# Matching a minibinder to a response regulator surface

The site poses a problem of mixed chemistry. A target helix carries acidic side chains among exposed hydrophobic ones, and a proline-containing loop lies alongside. A binder has to cover nonpolar surface without stranding charges away from water or a partner.

The target is a response regulatory domain-containing protein from candidate phyla bacteria, and the binder is a 76-residue minibinder that meets it with two helices. All structures and outcomes here come from computational prediction, with nothing measured at the bench.

Target sequence: MRPGILIIEDDDDAREVLQMSLEAEGQSVRVAANGDDGIALAAASRPDVVFIDLGLPGLDGFEVARRLRALLGTSVRLIALTGHGRTEDREATAAAGFDGHLMKPIGADAIIALLAA

Starting binder: SEESEEERLREIAERALRKMERIRERRRRGGPVSKSIIAQLIYIALALLDRNPELDSFFSKDMRRELRRILEELRQ

Computed backbone of the complex, before any changes:
Amino acid sequence: MRPGILIIEDDDDAREVLQMSLEAEGQSVRVAANGDDGIALAAASRPDVVFIDLGLPGLDGFEVARRLRALLGTSVRLIALTGHGRTEDREATAAAGFDGHLMKPIGADAIIALLAA
Amino acid sequence: SEESEEERLREIAERALRKMERIRERRRRGGPVSKSIIAQLIYIALALLDRNPELDSFFSKDMRRELRRILEELRQ
């Protein structure tokens, strides 16, 4: 059984492109356009991997990660999505409960390596 | 089945290429467009075509070359 995957990303193009990238690797994906909808969907579907854009408006990606960790415990992998040219703040992402990160634009090799881990 | 998987992969490649063209057209009209999104769509299409050569019959025979050229243009 392939893992359950959720994407939480407010940008319509970025969300669709990451969804297509994962589908190209044989994955089935659920998507949410904001943090509140993402948390609700995660509670209902209990995904194995959640990709969370750090730049979400309103409820930011760090807070989403903290809430998902509290809700789902250690059974979920939380992956931060970072924008071009931004240095990942590893201490802040680890403190929020993220297990890893991907920098945009996200290529097939990065997705394959992440899913294999 | 292999035929069902081939059809699925073809559909994803076609979706990526159509979205890329819509976004490039939007950019030519002066709309806000991230070069990163275009690059990601090209990465999807190239990865699928490179790993599944049987898909070539459904696309232009110069498709890979054209996609790589666009990617280089984005880098300036």

Mutations are always in the binder. Each variant is compared with the parent, the best design up to that point.

## 1. p.Arg26Met and p.Leu48Tyr

Carrying p.Arg26Met and p.Leu48Tyr, the binder is predicted to bind far worse than the parent. In the parent, Arg26 on helix 1 forms a salt bridge with target Asp13, and Leu48 on helix 2 rests against target Ala24. The variant cannot be placed reliably, so its contacts are unknown. Losing the charge or crowding the alanine could each be responsible.

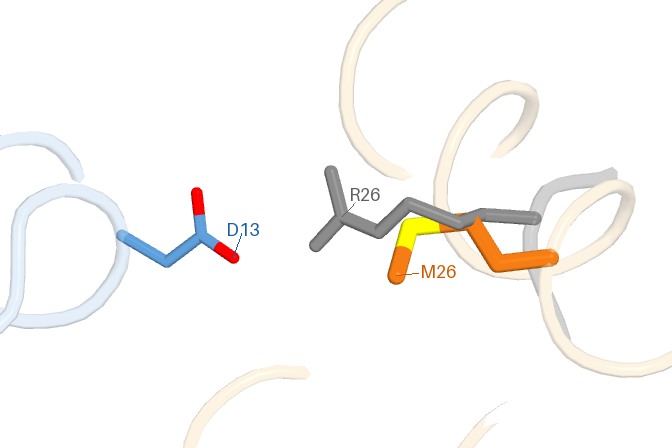
The p.Arg26Met site near target Asp13, with the old side chain in gray, the new one in orange and target residues in blue. Here and below, any dashes link polar atoms that lie close in one sampled model; only those that persist from model to model count as bonds in the text.

## 2. p.Arg8Glu and p.Leu41Met

p.Arg8Glu and p.Leu41Met on the binder: predicted binding is sharply down. The parent's Arg8 donates a hydrogen bond to the backbone of target Glu23, while Leu41 covers target Val17. Again, no trustworthy arrangement emerges. Glutamate cannot donate that bond and brings negative charge toward an acidic helix, a plausible cost, though the methionine may contribute.

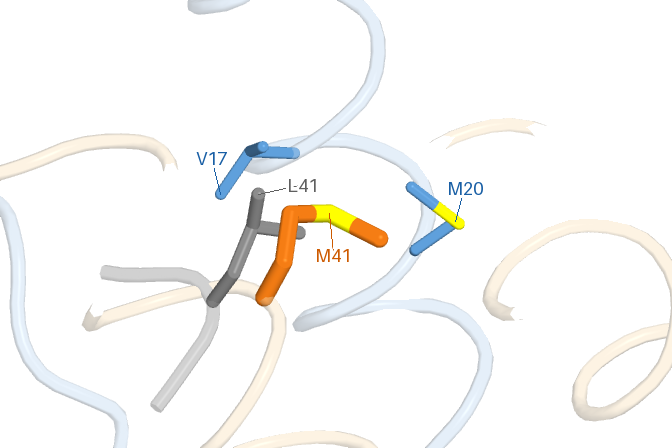
p.Leu41Met with target Val17 and Met20.

## 3. p.Ser36Asn and p.Ile44Leu

The short version for p.Ser36Asn and p.Ile44Leu: likely better binding. On helix 2, Ser36 only grazes the target loop at Lys104 and Pro105, whereas the longer Asn36 settles against both. Leu44 keeps the isoleucine's contacts with target Met20 and Ser21, and binder Lys19 loses touch with target Val17. Fuller loop coverage may explain the gain, although leucine also favors a helix more than isoleucine does. Both mutations pass into the new parent.

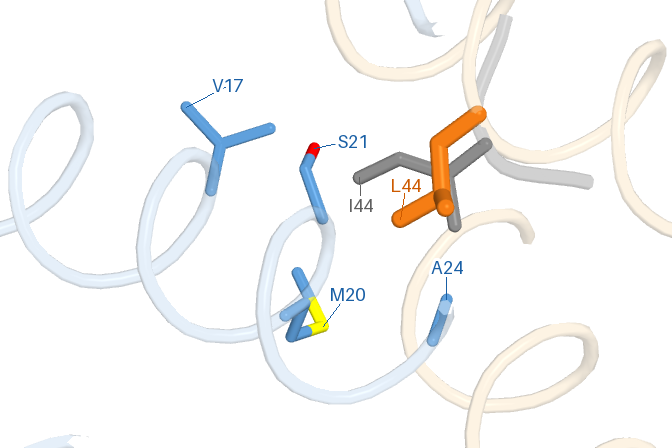
p.Ile44Leu among target Val17, Met20, Ser21 and Ala24.

## 4. p.Arg26Lys and p.Leu48Asn

Put simply, p.Arg26Lys and p.Leu48Asn are expected to make this binder stick much less tightly. Lys26 preserves the salt bridge to target Asp13, but Asn48 hardly reaches target Ala24, which the leucine covers. Putting a polar amide beside a methyl group may be the larger cost, though lysine need not be a full substitute for arginine.

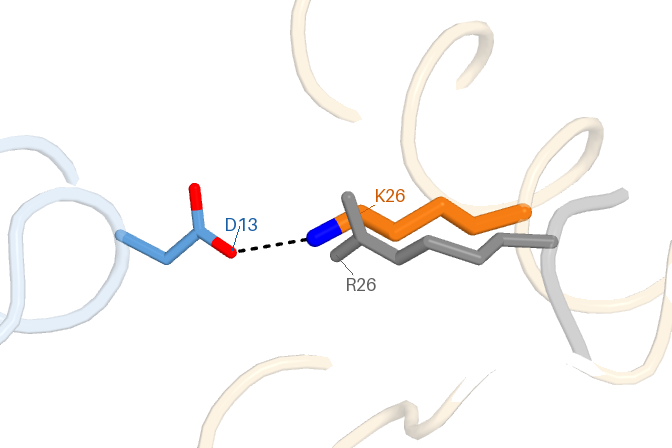
p.Arg26Lys beside target Asp13.

## 5. p.Ile12Met and p.Tyr43Thr

Predicted affinity annotation (p.Ile12Met, p.Tyr43Thr): a decline from the parent. Met12 lies against target Glu23 and Ala24, as the isoleucine does. The parent's Tyr43 covers target Pro105 and Gly107, but Thr43 makes no lasting contact. Binder Asn36 also loses target Lys104, and binder Ala39 and Gln40 lose Pro105. This suggests that helix 2 loosens from the loop when a short side chain replaces the ring without adding an interaction of its own.

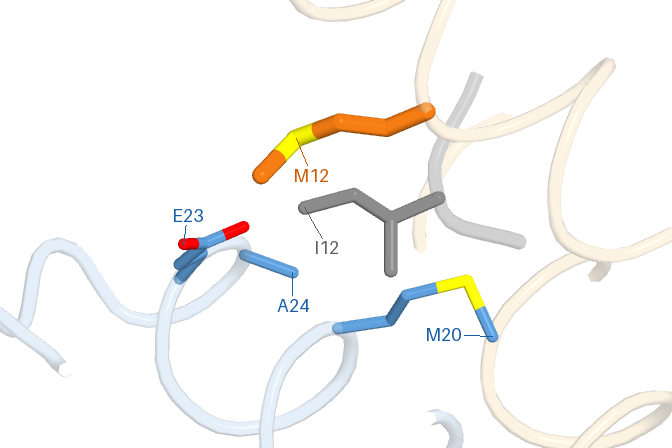
p.Ile12Met with target Met20, Glu23 and Ala24.

## 6. p.Arg26Lys and p.Gln40Ile

Modelled binding verdict, p.Arg26Lys and p.Gln40Ile in the binder: worsened. Lys26 again pairs with target Asp13. Gln40 spans target Val17, Pro105 and Ile106, while Ile40 retains only Val17. Binder Asn36 loses target Lys104, and binder Ala39 and Tyr43 lose Pro105. The branched isoleucine may fit poorly between the target's helix and loop, but the lysine remains a suspect, since both variants containing it decline.

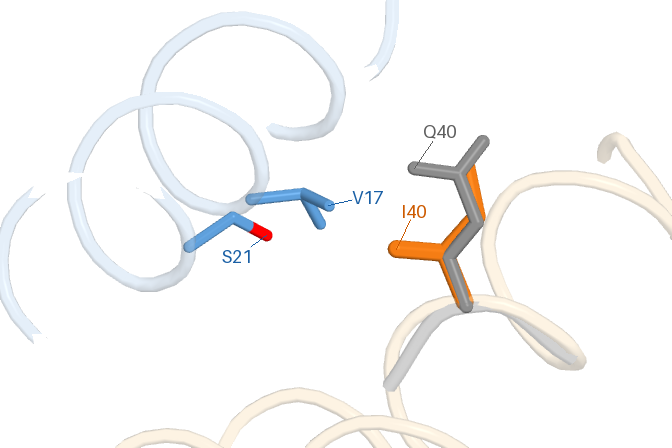
p.Gln40Ile near target Val17 and Ser21, with the old binder superimposed on the new pose.

## 7. p.Gln40Glu and p.Tyr43Asp

Carrying p.Gln40Glu and p.Tyr43Asp, the binder is predicted to bind much like the parent. Glu40 gives up target Val17, keeps Pro105 and Ile106, and hydrogen-bonds to the Ile106 backbone. Asp43 loses the tyrosine's contact with target Pro105, keeps Gly107, and bonds to the Ala108 backbone. Binder Arg22 also gains a salt bridge to target Glu16. Carboxylates can accept bonds from backbone NH groups, which may offset the lost nonpolar contact. The parent is retained.

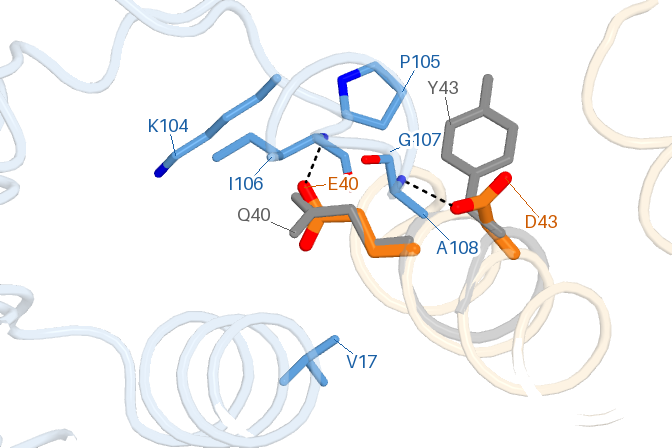
p.Gln40Glu and p.Tyr43Asp with target Val17 and the stretch from Lys104 to Ala108.

## 8. p.Leu44Thr and p.Leu48Trp

p.Leu44Thr and p.Leu48Trp on the binder: computed binding is far below the parent's. These leucines sit a turn apart on helix 2, Leu44 against target Met20 and Ser21 and Leu48 by target Ala24. The variant has no dependable docked structure. Threonine offers less hydrophobic surface and tryptophan needs much more room, so either could spoil the fit.

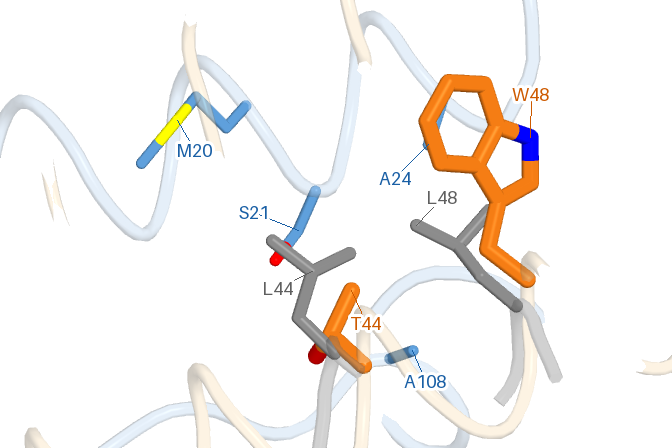
p.Leu44Thr and p.Leu48Trp with target Met20, Ser21, Ala24 and Ala108.

## 9. p.Ser4Ala and p.Ile23Leu

The short version for p.Ser4Ala and p.Ile23Leu: binding is predicted to improve. Binder position 4 makes no consistent target contact with either residue, and position 23 only brushes target Asp13 before and after. The contacts do not explain the gain. Both replacements favor helical structure, so a steadier helix 1 is one possibility. This variant becomes the parent.

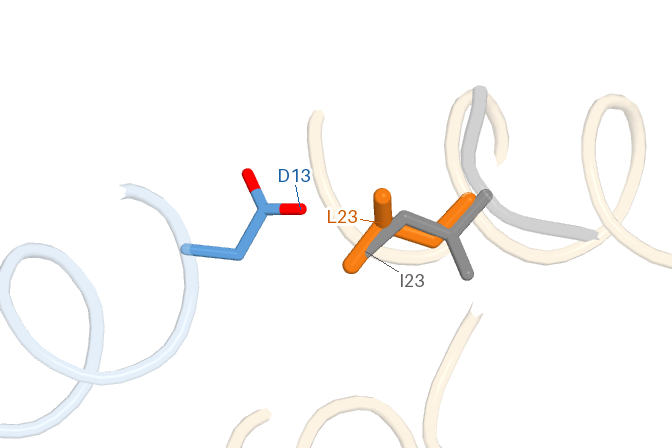
p.Ile23Leu near target Asp13.

## 10. p.Ala16Ile and p.Gln40Leu

Put simply, p.Ala16Ile and p.Gln40Leu are predicted to loosen the binder's hold greatly. Ile16 reaches target Met20 more fully than the alanine, and binder Lys19 gains that contact too. In this parent, Gln40 touches target Val17, Pro105 and Ile106 and hydrogen-bonds to the Ile106 backbone, whereas Leu40 merely skims Val17.

Binder Arg15 also loses its salt bridge to target Glu16, Asn36 loses target Pro105, and Ile37 loses target Asp13. The spread of losses suggests that the added bulk shifts the binder.

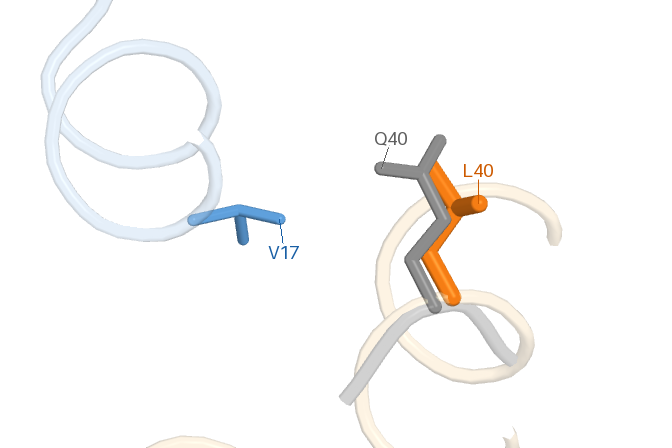
p.Gln40Leu near target Val17, with the old binder overlaid on the new pose.

## 11. p.Ala16Val and p.Ile37Tyr

Expected affinity annotation (p.Ala16Val, p.Ile37Tyr): lower than the parent. Val16 and binder Lys19 gain contact with target Met20, and Tyr37 meets target Asp13 and Ala14 as the isoleucine does. However, binder Arg15 loses its bridge to target Glu16, and binder Ala39 and Tyr43 come away from target Pro105. Either larger side chain might push helix 2 off the loop.

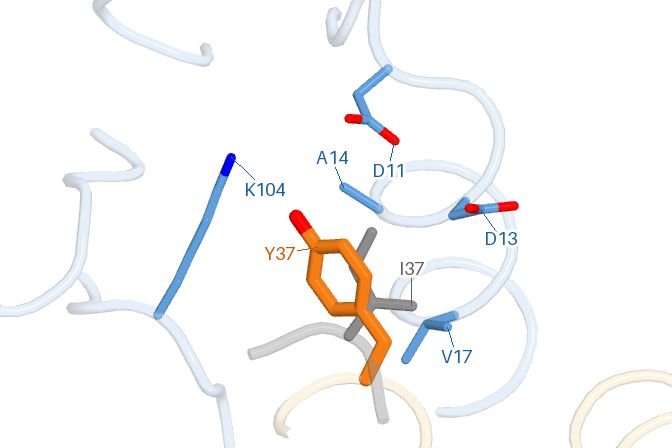
p.Ile37Tyr among target Asp11, Asp13, Ala14, Val17 and Lys104.

## 12. p.Lys19Leu and p.Ile37Val

Predicted binding verdict, p.Lys19Leu and p.Ile37Val in the binder: improved. Leu19 gives up the lysine's salt bridges to target Asp13 and Glu16, but still lies against both and adds Met20. The smaller Val37 keeps target Asp13 and Ala14. Binder Ile12 and Ala16 now also meet Met20. Target Glu16 pairs with binder Arg22 in place of Arg15, and binder Leu44 loses target Ser21.

A likely reading is that helix 1 encloses the methionine better while arginines satisfy the nearby acids, although the valine's share is unknown. Both mutations are carried forward.

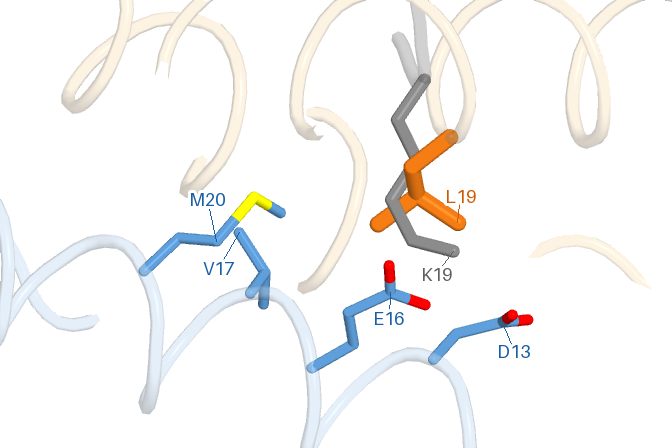
p.Lys19Leu with target Asp13, Glu16, Val17 and Met20.

## 13. p.Arg15Met and p.Leu48Met

Carrying p.Arg15Met and p.Leu48Met, the binder is modelled as binding far more weakly than the parent. Met15 keeps the arginine's contact with target Met20 but cannot form its salt bridge to Glu23, and binder Ala16 slips off Met20. Position 48 sits only at the edge of target Ala24, with either leucine or methionine. The lost charge pair is the visible suspect, yet every variant replacing Leu48 falls steeply.

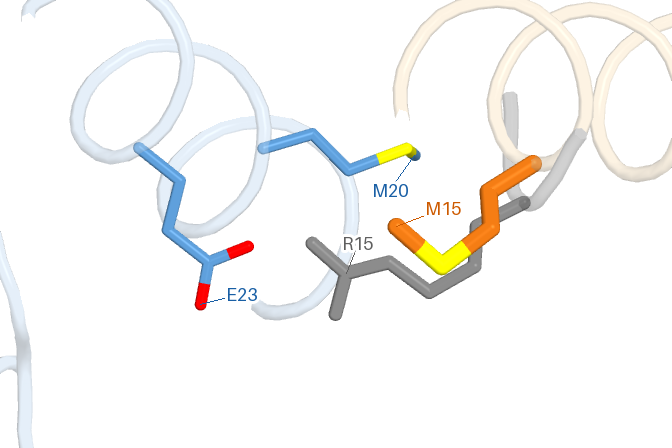
p.Arg15Met beside target Met20 and Glu23.

## 14. p.Leu19Tyr and p.Gln40Trp

p.Leu19Tyr and p.Gln40Trp on the binder: predicted binding drops steeply. Tyr19 keeps the leucine's contacts and adds a hydrogen bond to target Asp13. Trp40 keeps the glutamine's, including the backbone bond, and extends to target Ala14, Leu18 and Lys104. Binder Arg15 replaces Arg22 at target Glu16, and binder Leu44 regains target Ser21.

Despite the wider contact, binder Ile12 and Ala16 both lose target Met20. The large rings may prop the interface apart around that methionine.

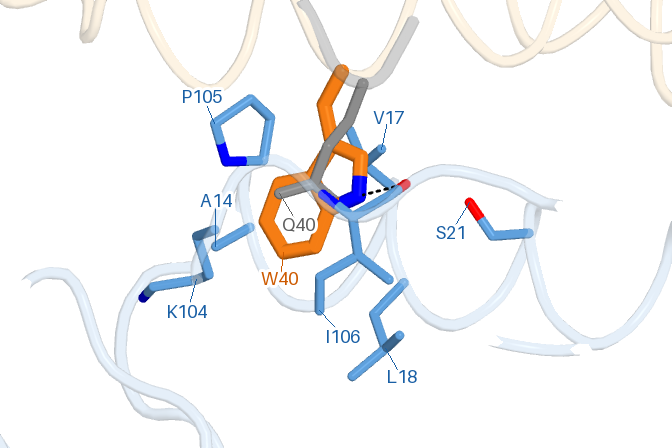
p.Gln40Trp among target Ala14, Val17, Leu18, Ser21, Lys104, Pro105 and Ile106.

## 15. p.Lys35Pro and p.Arg51Lys

The short version for p.Lys35Pro and p.Arg51Lys: likely no change in predicted binding. Pro35 loses the lysine's faint contact with target His84. Lys51 keeps the salt bridge to target Glu25, without the arginine's close packing there or its hydrogen bond to the Ala24 backbone. Binder Gln40 gains a hydrogen bond to target Ser21. A positive charge may be enough at position 51. Neither mutation is kept.

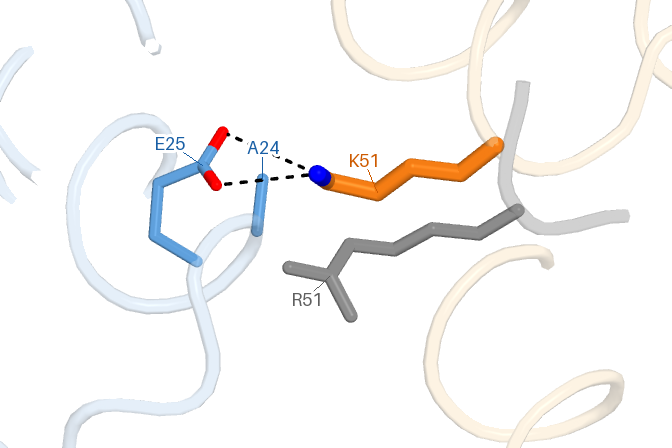
p.Arg51Lys with target Ala24 and Glu25.

## 16. p.Leu17Ile and p.Gln40Ala

Put simply, p.Leu17Ile and p.Gln40Ala are expected to leave the binder sticking about as before. Binder position 17 has no persistent target contact in either form. Ala40 keeps target Val17 but loses Pro105, Ile106 and the backbone hydrogen bond. That bond therefore seems dispensable, and the declines with isoleucine, leucine and tryptophan may reflect awkward bulk or their partner mutations. The parent stays.

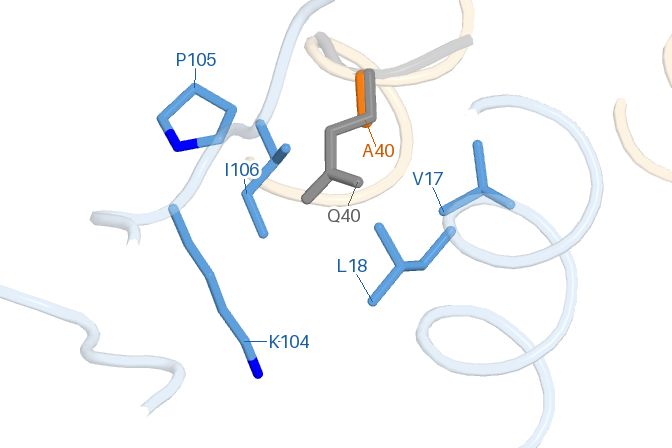
p.Gln40Ala with target Val17, Leu18, Lys104, Pro105 and Ile106.

## What this target wants from a binder

The best design is variant 12, which carries p.Ser4Ala, p.Lys19Leu, p.Ile23Leu, p.Ser36Asn, p.Ile37Val and p.Ile44Leu. It is predicted to bind far better than the starting binder, with a confidently modelled interface.

Final binder: SEEAEEERLREIAERALRLMERLRERRRRGGPVSKNVIAQLIYLALALLDRNPELDSFFSKDMRRELRRILEELRQ

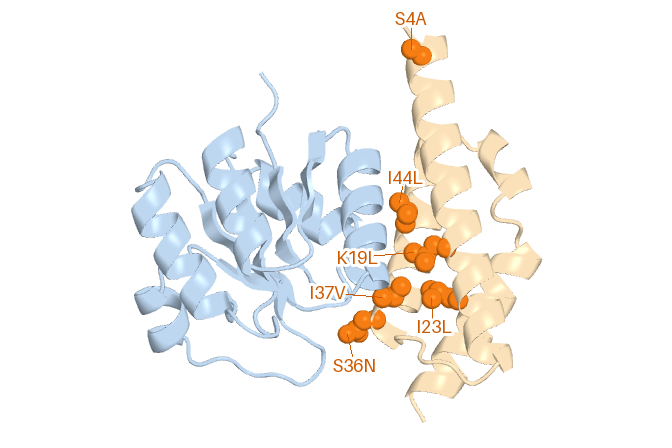
The final complex, with the target in pale blue, the binder in pale orange and side chains that differ from the start as orange spheres.

Because every variant pairs mutations, preferences at single positions are inferences. The predictions favor a compact hydrophobic center, with binder Ile12, Ala16, Leu19 and Leu44 around target Met20, Leu41 against target Val17, and Val37 beside target Asp13 and Ala14.

Around that center they favor positive charge. Binder Arg15, Arg22, Arg26 and Arg51 pair with target Glu23, Glu16, Asp13 and Glu25, respectively, and Arg8 bonds to the Glu23 backbone. Lysine appears acceptable at position 51 but doubtful at 26.

Along the target loop from Lys104 to Gly107, the predictions favor close coverage by binder Asn36, Ala39, Gln40 and Tyr43. Alanine is tolerated at position 40, as are carboxylates at 40 and 43 together.

They disfavor variants that replace Leu48, remove the positive charge at 8, 15 or 26, or put threonine at 43 or 44. They also weigh against larger residues at 16, aromatic rings at 19 or 37, and bulky hydrophobic residues at 40, even where these add contact.